Side-chain replacements in a minibinder against a MORN repeat variant

The target is a MORN repeat variant from Pasteurellaceae, possibly one domain of a larger protein. Its site is made mostly of strands, with aromatic and aliphatic side chains alongside charged ones, and a 77-residue minibinder meets it mainly through its third and fourth helices.

Target sequence: MKKILVTLFASLILTSCVTDNNKTTFSQPEINQISDIPENMRTIPKKTVPANIKDGEFTGTASNGRTFKTVVKNGYVDKYFDVYQPNGKLHSHTPLVKGLAQGWSEGYTQEGKLRTKILYKNGHLIQFQVYDEKGSLIKDIKE

Starting binder sequence: MSRILKLYEKKEFKNIEDFKEFIKEYVSDDLDDVVDLVDAFPEFVDKNSKLDDKDILEVAKYIEKGYFDAIIKKIEQ

Folding the sequences together gives this model.
């Protein structure tokens, strides 16, 4: 009885891996293959960057006194895309990997308070968060 | 305050399709206009708690596409 039940339970426990949902949780290996993303599916395709732009910091201005900063690497906009308010405070930070929005972006008020966070996966918005003036998460929306 | 923000603040939206039509009409490839809309959208979400999460997310995707389109235009200059 006990030996057979322990064997059956151990077998059931071991074979509970048959109901293993790790297949669905291991879909993340595709995320690590950024090079497999077609160029025209990237957030900022390589062709967007003028061919004469050298690797390194790349900055620009918008018409309302806002500025942006990013890094060019091997013709891609890479690492981040940051927008600055006219007062010099950060407006937003968007992580980039070879022109692809990837990871958590952040949006700030003019006072420098976190207002939003957006999760990107392979260039797709999959989560949207809103924070109040006390820094509390008040809305959290997942795809 | 941009023209888009002034129109947005005065508009009363009857449903999510009305809001989507507003966004489609006023999303532009001008980075400053889109940044203003990005700033306004969290306030819209706060004021309209009866919208379901799927609709809010769909609109956020429209705004973010406009944002990246404006970035692309700026980099190409």
């Amino acid at each position: 009885m006990k030996k057979i039940l322990v064997t059956l339970f151990a077998s059931l426990i071991l074979t509970s891996c048959v109901t293993d949902n790790n297949k669905t949780t291991f879909s993340q290996p595709e995320i690590n293959q950024i090079s497999d993303i077609p160029e025209n599916m990237r957030t900022i395709p390589k062709k967007t960057v003028p061919a004469n732009i050298k690797d390194g910091e790349f900055t620009g201005t918008a018409s309302n006194g806002r500025t942006f900063k990013t890094v060019v690497k091997n013709g891609y906009v890479d690492k981040y895309f940051d927008v600055y308010q006219p007062n010099g405070k950060l407006h937003s930070h968007t992580p980039l990997v070879k022109g692809l929005a990837q990871g958590w972006s952040e949006g700030y008020t003019q006072e420098g308070k976190l207002r939003t966070k957006i999760l990107y996966k392979n260039g797709h918005l999959i989560q949207f968060q809103v924070y109040d003036e006390k820094g509390s998460l008040i809305k959290d929306i997942k795809e | 305050m941009s023209r888009i923000l002034k129109l947005y603040e005065k508009k009363e939206f009857k449903n999510i399709e009305d809001f989507k039509e507003f966004i489609k009409e006023y999303v532009s490839d001008d980075l400053d206009d889109v940044v203003d809309l990005v700033d306004a959208f969290p306030e819209f979400v706060d004021k309209n708690s009866k919208l379901d999460d799927k609709d809010i997310l769909e609109v956020a995707k429209y705004i973010e596409k406009g944002y990246f389109d404006a970035i692309i235009k700026k980099i190409e200059q």

Every structure and every effect on binding here comes from computation, not experiment. Each design is built on the best one so far, which I call the template.

With F68→P, the binder likely ranks far below the starting template. The binder's F68, in helix 4, rests against target T43, T94 and Y120, while proline only grazes target T43 and I44. The binder shifts, and its I75 leaves target T48. Proline removes the aromatic ring and a backbone hydrogen bond donor, so both packing and helix probably suffer.

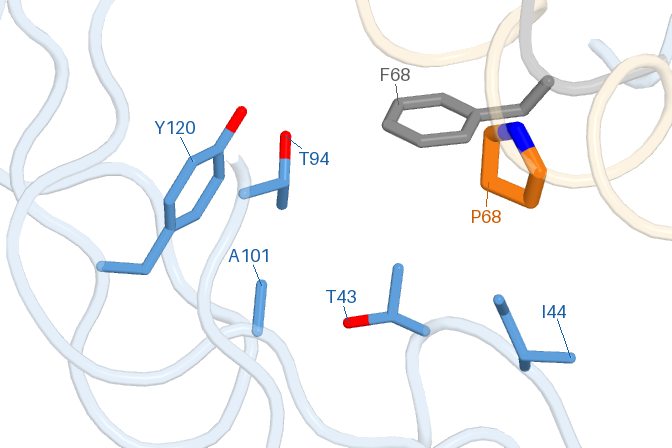
F68→P near target T43, I44, T94 and Y120, with the old side chain gray, the new one orange and target residues blue. Dashes in these pictures mark polar contacts in a single prediction; the discussion ignores those that don't recur across predictions.

K61→I is predicted to be far weaker than the template. This helix 4 lysine lies against target L125 and forms a salt bridge with target E143. Isoleucine cannot pair with that charge, a plausible cause, but the variant cannot be placed reliably, so its contacts are unknown.

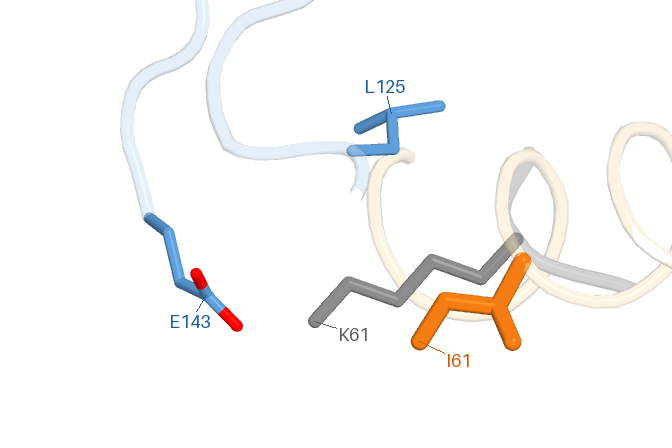
K61→I, with the variant laid onto the template's pose, beside target L125 and E143.

Computed against the template, F68→P with K74→N is strongly negative for binding. Neither new helix 4 residue holds a consistent contact, so the ring's packing and the lysine's hydrogen bond to the target T61 backbone both go, and the binder moves. Proline was very damaging alone, so this says little about asparagine.

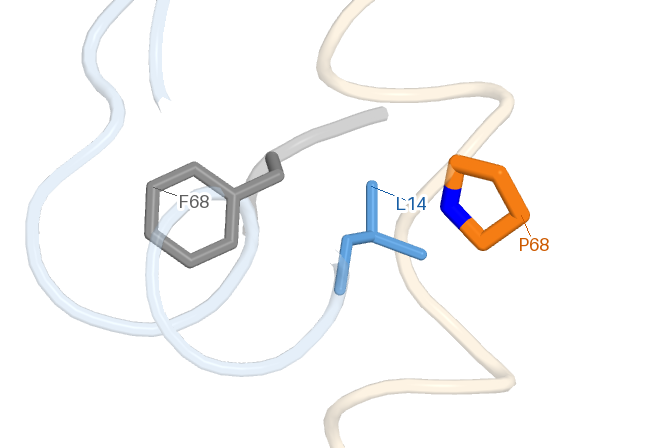
F68→P, with the old binder laid onto the new pose, shown with target L14.

When F41→V is assessed, the binder is predicted to outperform the template. In helix 3, phenylalanine leans on target F128, which valine hardly reaches. Nearby, binder V45 moves from target K139 to V130, and binder D46 meets target D132. The smaller side chain may let this stretch settle differently, although binder E43 also nears the like charge of target E133. V41 is carried forward.

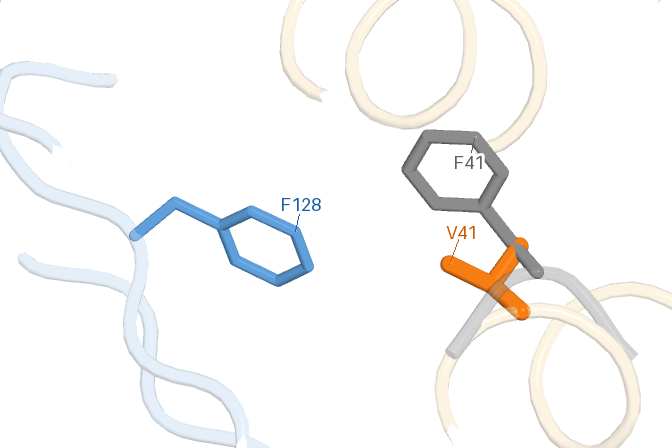
F41→V beside target F128.

With V35→W and A60→M, the binder likely ranks below the template. In helix 3, tryptophan keeps valine's contacts with target R66 and H91 and adds A62, S63 and V83. In helix 4, methionine extends beyond target F128 to I118 and L125. However, binder D32 loses its hydrogen bond to target S63. The bulk may displace neighbors, though neither replacement can be blamed alone.

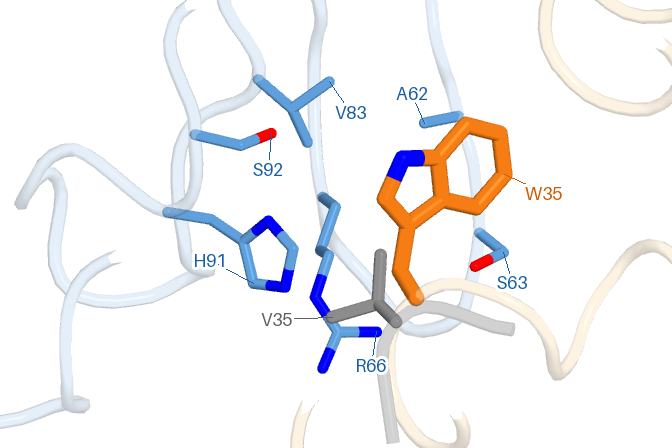
V35→W among target A62, S63, R66, V83 and H91.

I72→Y with E76→Q is predicted to be about equivalent to the template. Near the end of helix 4, tyrosine keeps target T48, trades I44 for K46 and hydrogen bonds to the target G99 backbone. Glutamine only brushes target T48, where glutamate was nestled. Gains and losses may cancel, and the template stays.

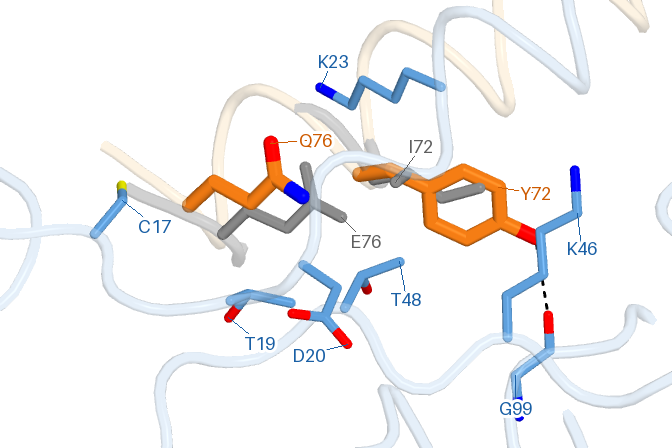
I72→Y and E76→Q, with the old binder laid onto the new pose, shown with target residues including K46, T48 and G99.

The computed outcome of E43→D with E76→S is positive for binding relative to the template. The shorter acid in helix 3 loses its salt bridge to target R115 and stays near target E133, while serine largely lets go of target T48. Binder K74 gains a hydrogen bond to the target T61 backbone, but the contacts do not clearly explain the improvement. Both replacements enter the template.

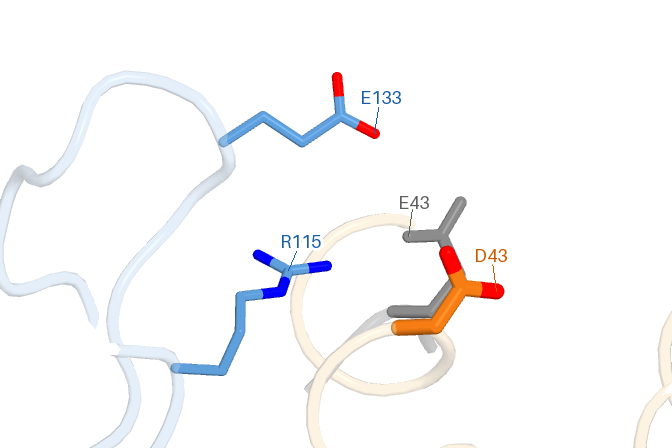
E43→D near target R115 and E133.

Assessed with V35→M and I75→R, the binder is expected to underperform the template badly. Binder I75, in helix 4, sits against target T48, V49 and F81, whereas arginine finds no lasting partner. Methionine keeps target R66 but loses H91. The binder repositions, and its D32 and D36 lose their salt bridges to target R66. A charge on a largely nonpolar patch is a reasonable suspect, though it is not tested alone.

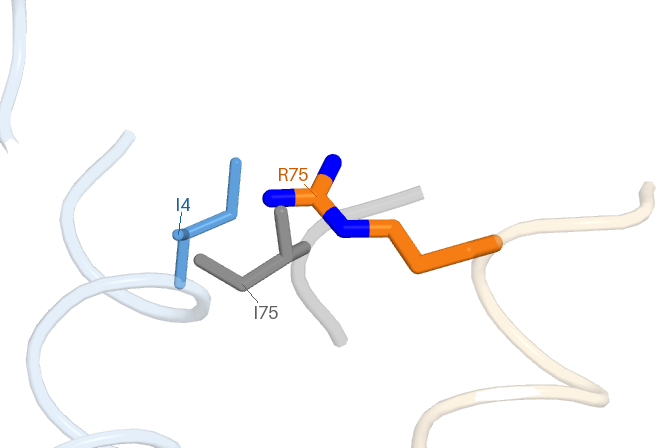
I75→R, with the old binder laid onto the new pose, shown with target I4.

With D32→G and V38→R, both in helix 3, the binder likely ranks above the template. Aspartate's hydrogen bonds to target S63 and salt bridge to target R66 give way to a bond from the glycine backbone to target N64. Binder D30 now bonds to target S63, and binder D33 and S2 engage target N64. Arginine only skims target H91, where valine rested. Removing a side chain may let the binder fit closer around that target loop, but the credit belongs to the pair, and both are kept.

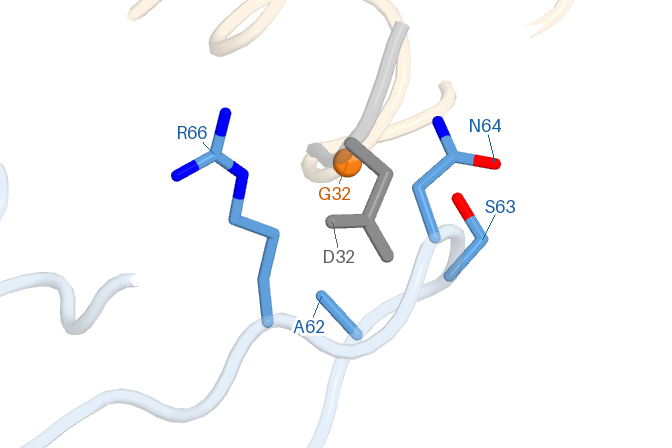
D32→G beside target A62, S63, N64 and R66.

I56→Q with I71→Y is predicted to be much weaker than this new template. Binder I56, in helix 4, lies across target F128, K139 and I141, and glutamine retains only I141. Tyrosine keeps isoleucine's contact with target F81 and adds A62, while binder L31 loses target F81. A polar amide on a greasy patch, crowding by the ring, or both could be responsible.

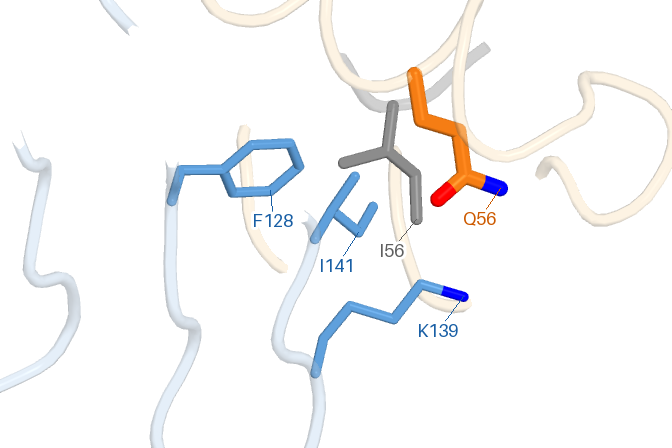
I56→Q against target F128, K139 and I141.

Computed against the template, V35→I is flat for binding. Isoleucine touches the same target residues as valine, R66, V83 and H91, so the extra carbon seems to be accommodated without adding anything useful. Valine stays.

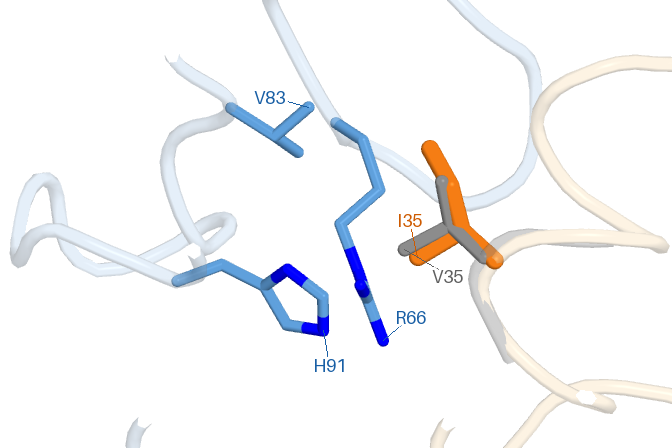
V35→I beside target R66, V83 and H91.

When V45→I and F68→L are assessed, the modelled binder underperforms the template. In helix 3, isoleucine keeps target K139 but loses V130. Leucine holds target T43 and Y120 but gives up I44 and T94, which suggests that a broad ring covers this patch better. Binder D43 also loses a salt bridge to target R115 that is present in the current template, so the cost may be shared.

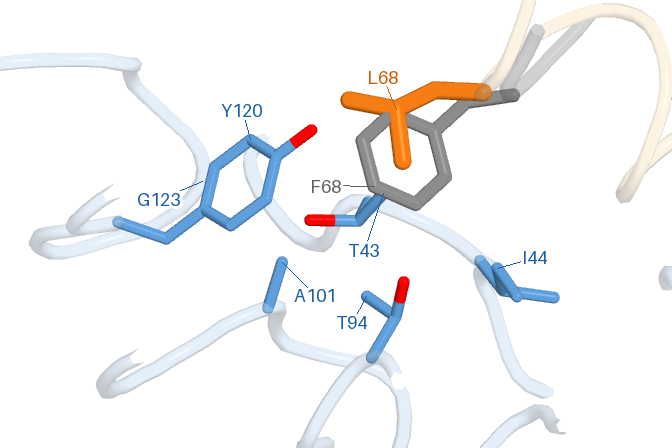
F68→L among target T43, I44, T94 and Y120.

With D43→W and K74→R, the binder likely falls below the template. Tryptophan exchanges the salt bridge to target R115 for a glancing touch. Arginine preserves lysine's hydrogen bond to the target T61 backbone and its contact with the target's own F68, but loses target A62. The missing charge pair is a plausible cause, though not an isolated one.

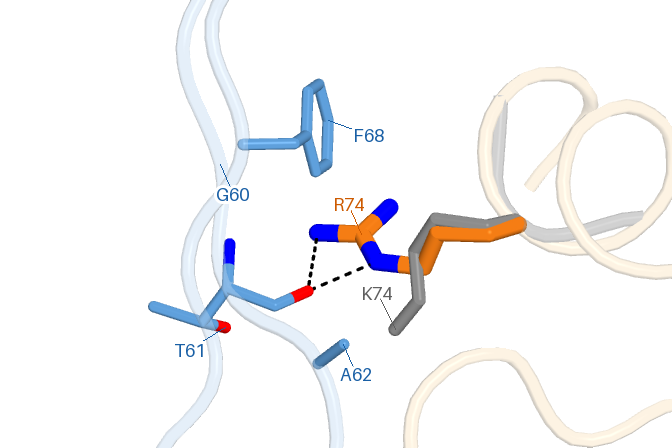
K74→R near target G60, T61, A62 and F68.

D36→L with K61→T comes out far weaker than the template in the prediction. Binder D36, in helix 3, hydrogen bonds to target N64 and pairs with target R66, and leucine scarcely meets either. Threonine loses the lysine's hold on target L125 and E143 and lies against target R42 as the binder shifts. Removing salt bridges on both helices may leave too little to fix the orientation.

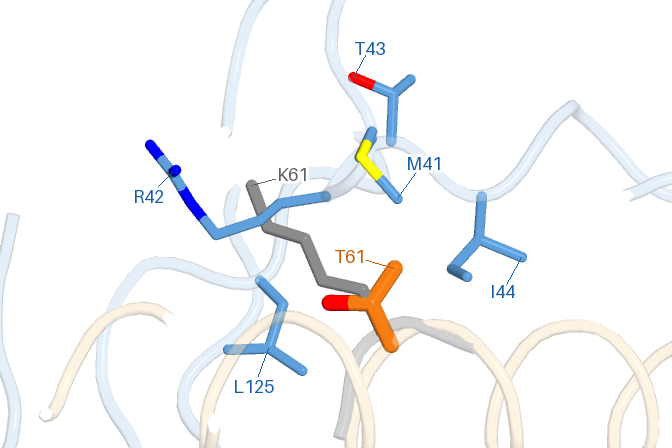
K61→T, with the old binder laid onto the new pose, shown with target M41, R42, T43, I44 and L125.

The computed effect of S76→M is neutral relative to the template. Methionine settles onto target T48, which serine hardly touches, with no evident benefit, perhaps because this end of the helix contributes little. Serine stays.

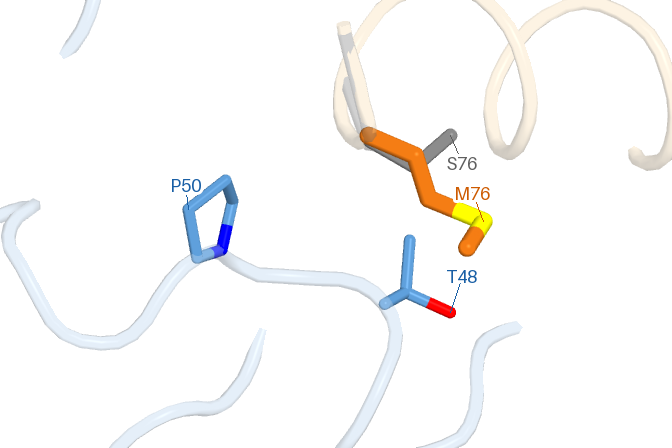
S76→M near target T48 and P50.

Assessed with D46→A, the binder is expected to perform like the template. This helix 3 aspartate forms a salt bridge with target R115 and touches target D132 and I138, while alanine makes only faint contact. The aspartate also sits near target E133, so lost attraction may be offset by relieved repulsion. The template is unchanged.

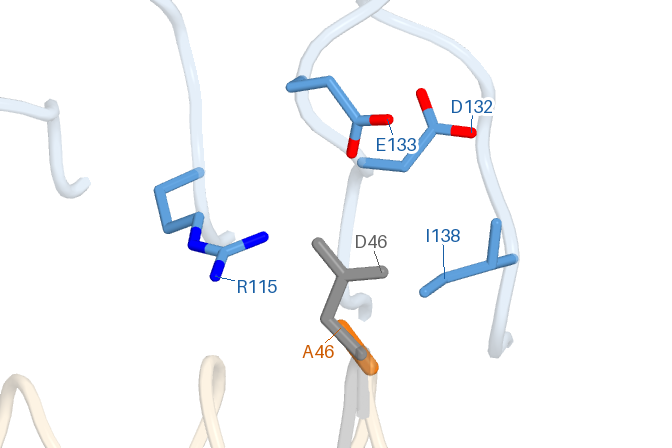
D46→A among target R115, D132, E133 and I138.

With S2→T and Y8→F, the binder likely ranks below the template. Binder S2, in a loop, touches target N64, and threonine does not hold that contact. Position 8, in helix 1, has no consistent target partner with either ring. Binder D46 also loses packing, but given the alanine result, the contacts explain little here.

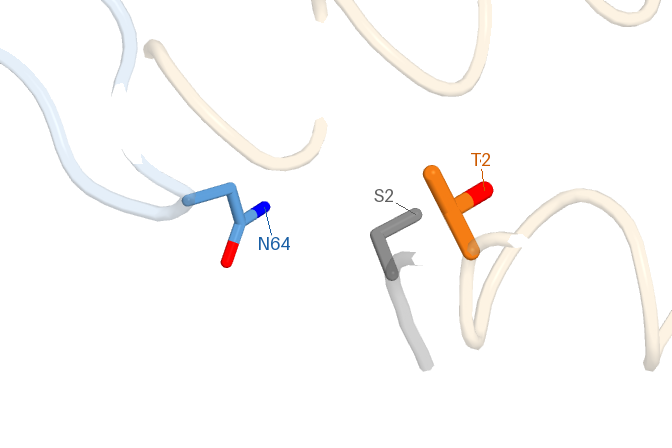
S2→T near target N64.

V35→L is predicted to be roughly equivalent to the template. Leucine keeps target R66 and V83 while losing H91, which suggests some latitude among aliphatic side chains here. It is not adopted.

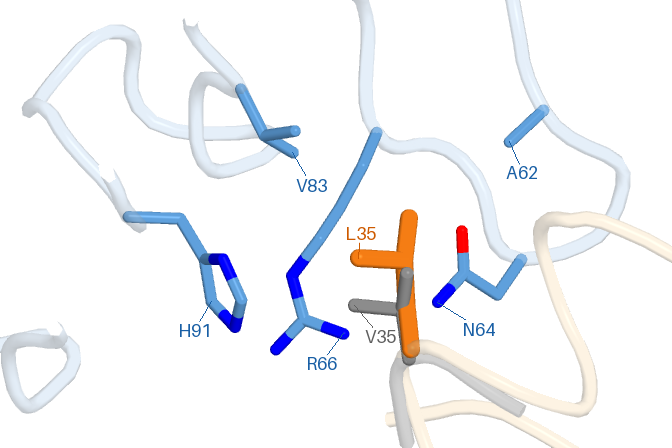
V35→L among target A62, N64, R66, V83 and H91.

The best design overall carries D32→G, V38→R, F41→V, E43→D and E76→S. It is predicted to bind far better than the start, and its interface is modelled with confidence.

Final binder sequence: MSRILKLYEKKEFKNIEDFKEFIKEYVSDDLGDVVDLRDAVPDFVDKNSKLDDKDILEVAKYIEKGYFDAIIKKISQ

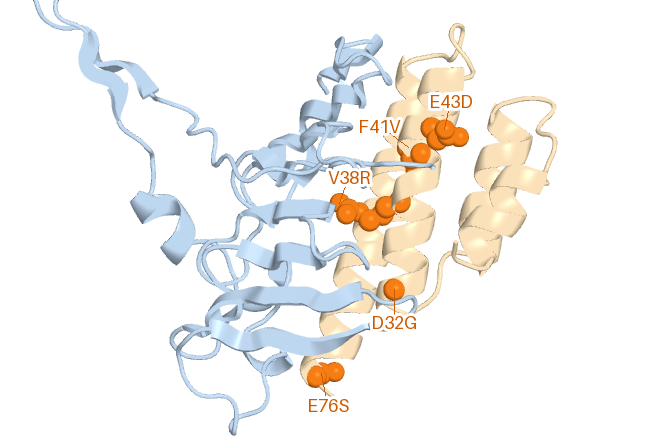
The final complex, with the target pale blue, the binder pale orange and side chains that differ from the start as orange spheres.

On helix 4, the predictions favor a hydrophobic face: I56 on target F128 and I141, F68 on target T43, I44, T94 and Y120, and I71 and I75 around target F81. They also favor K61, whose long chain can lie on target L125 while its charge reaches target E143. Positions 61 and 68 have support from single replacements, whereas the others are inferred from pairs.

On helix 3, they favor acids at 36 and 43 facing target R66 and R115, valine over phenylalanine at 41, and glycine at 32, beside target N64, together with arginine at 38. Binder position 35 accepts valine, isoleucine or leucine, while 46 tolerates alanine and 76 takes quite varied side chains. The changes to avoid, on these predictions, are proline at 68, loss of the lysine at 61, and probably polar or charged residues at 56 and 75. Extra bulk that merely touches more of the target brings no predicted gain in these designs.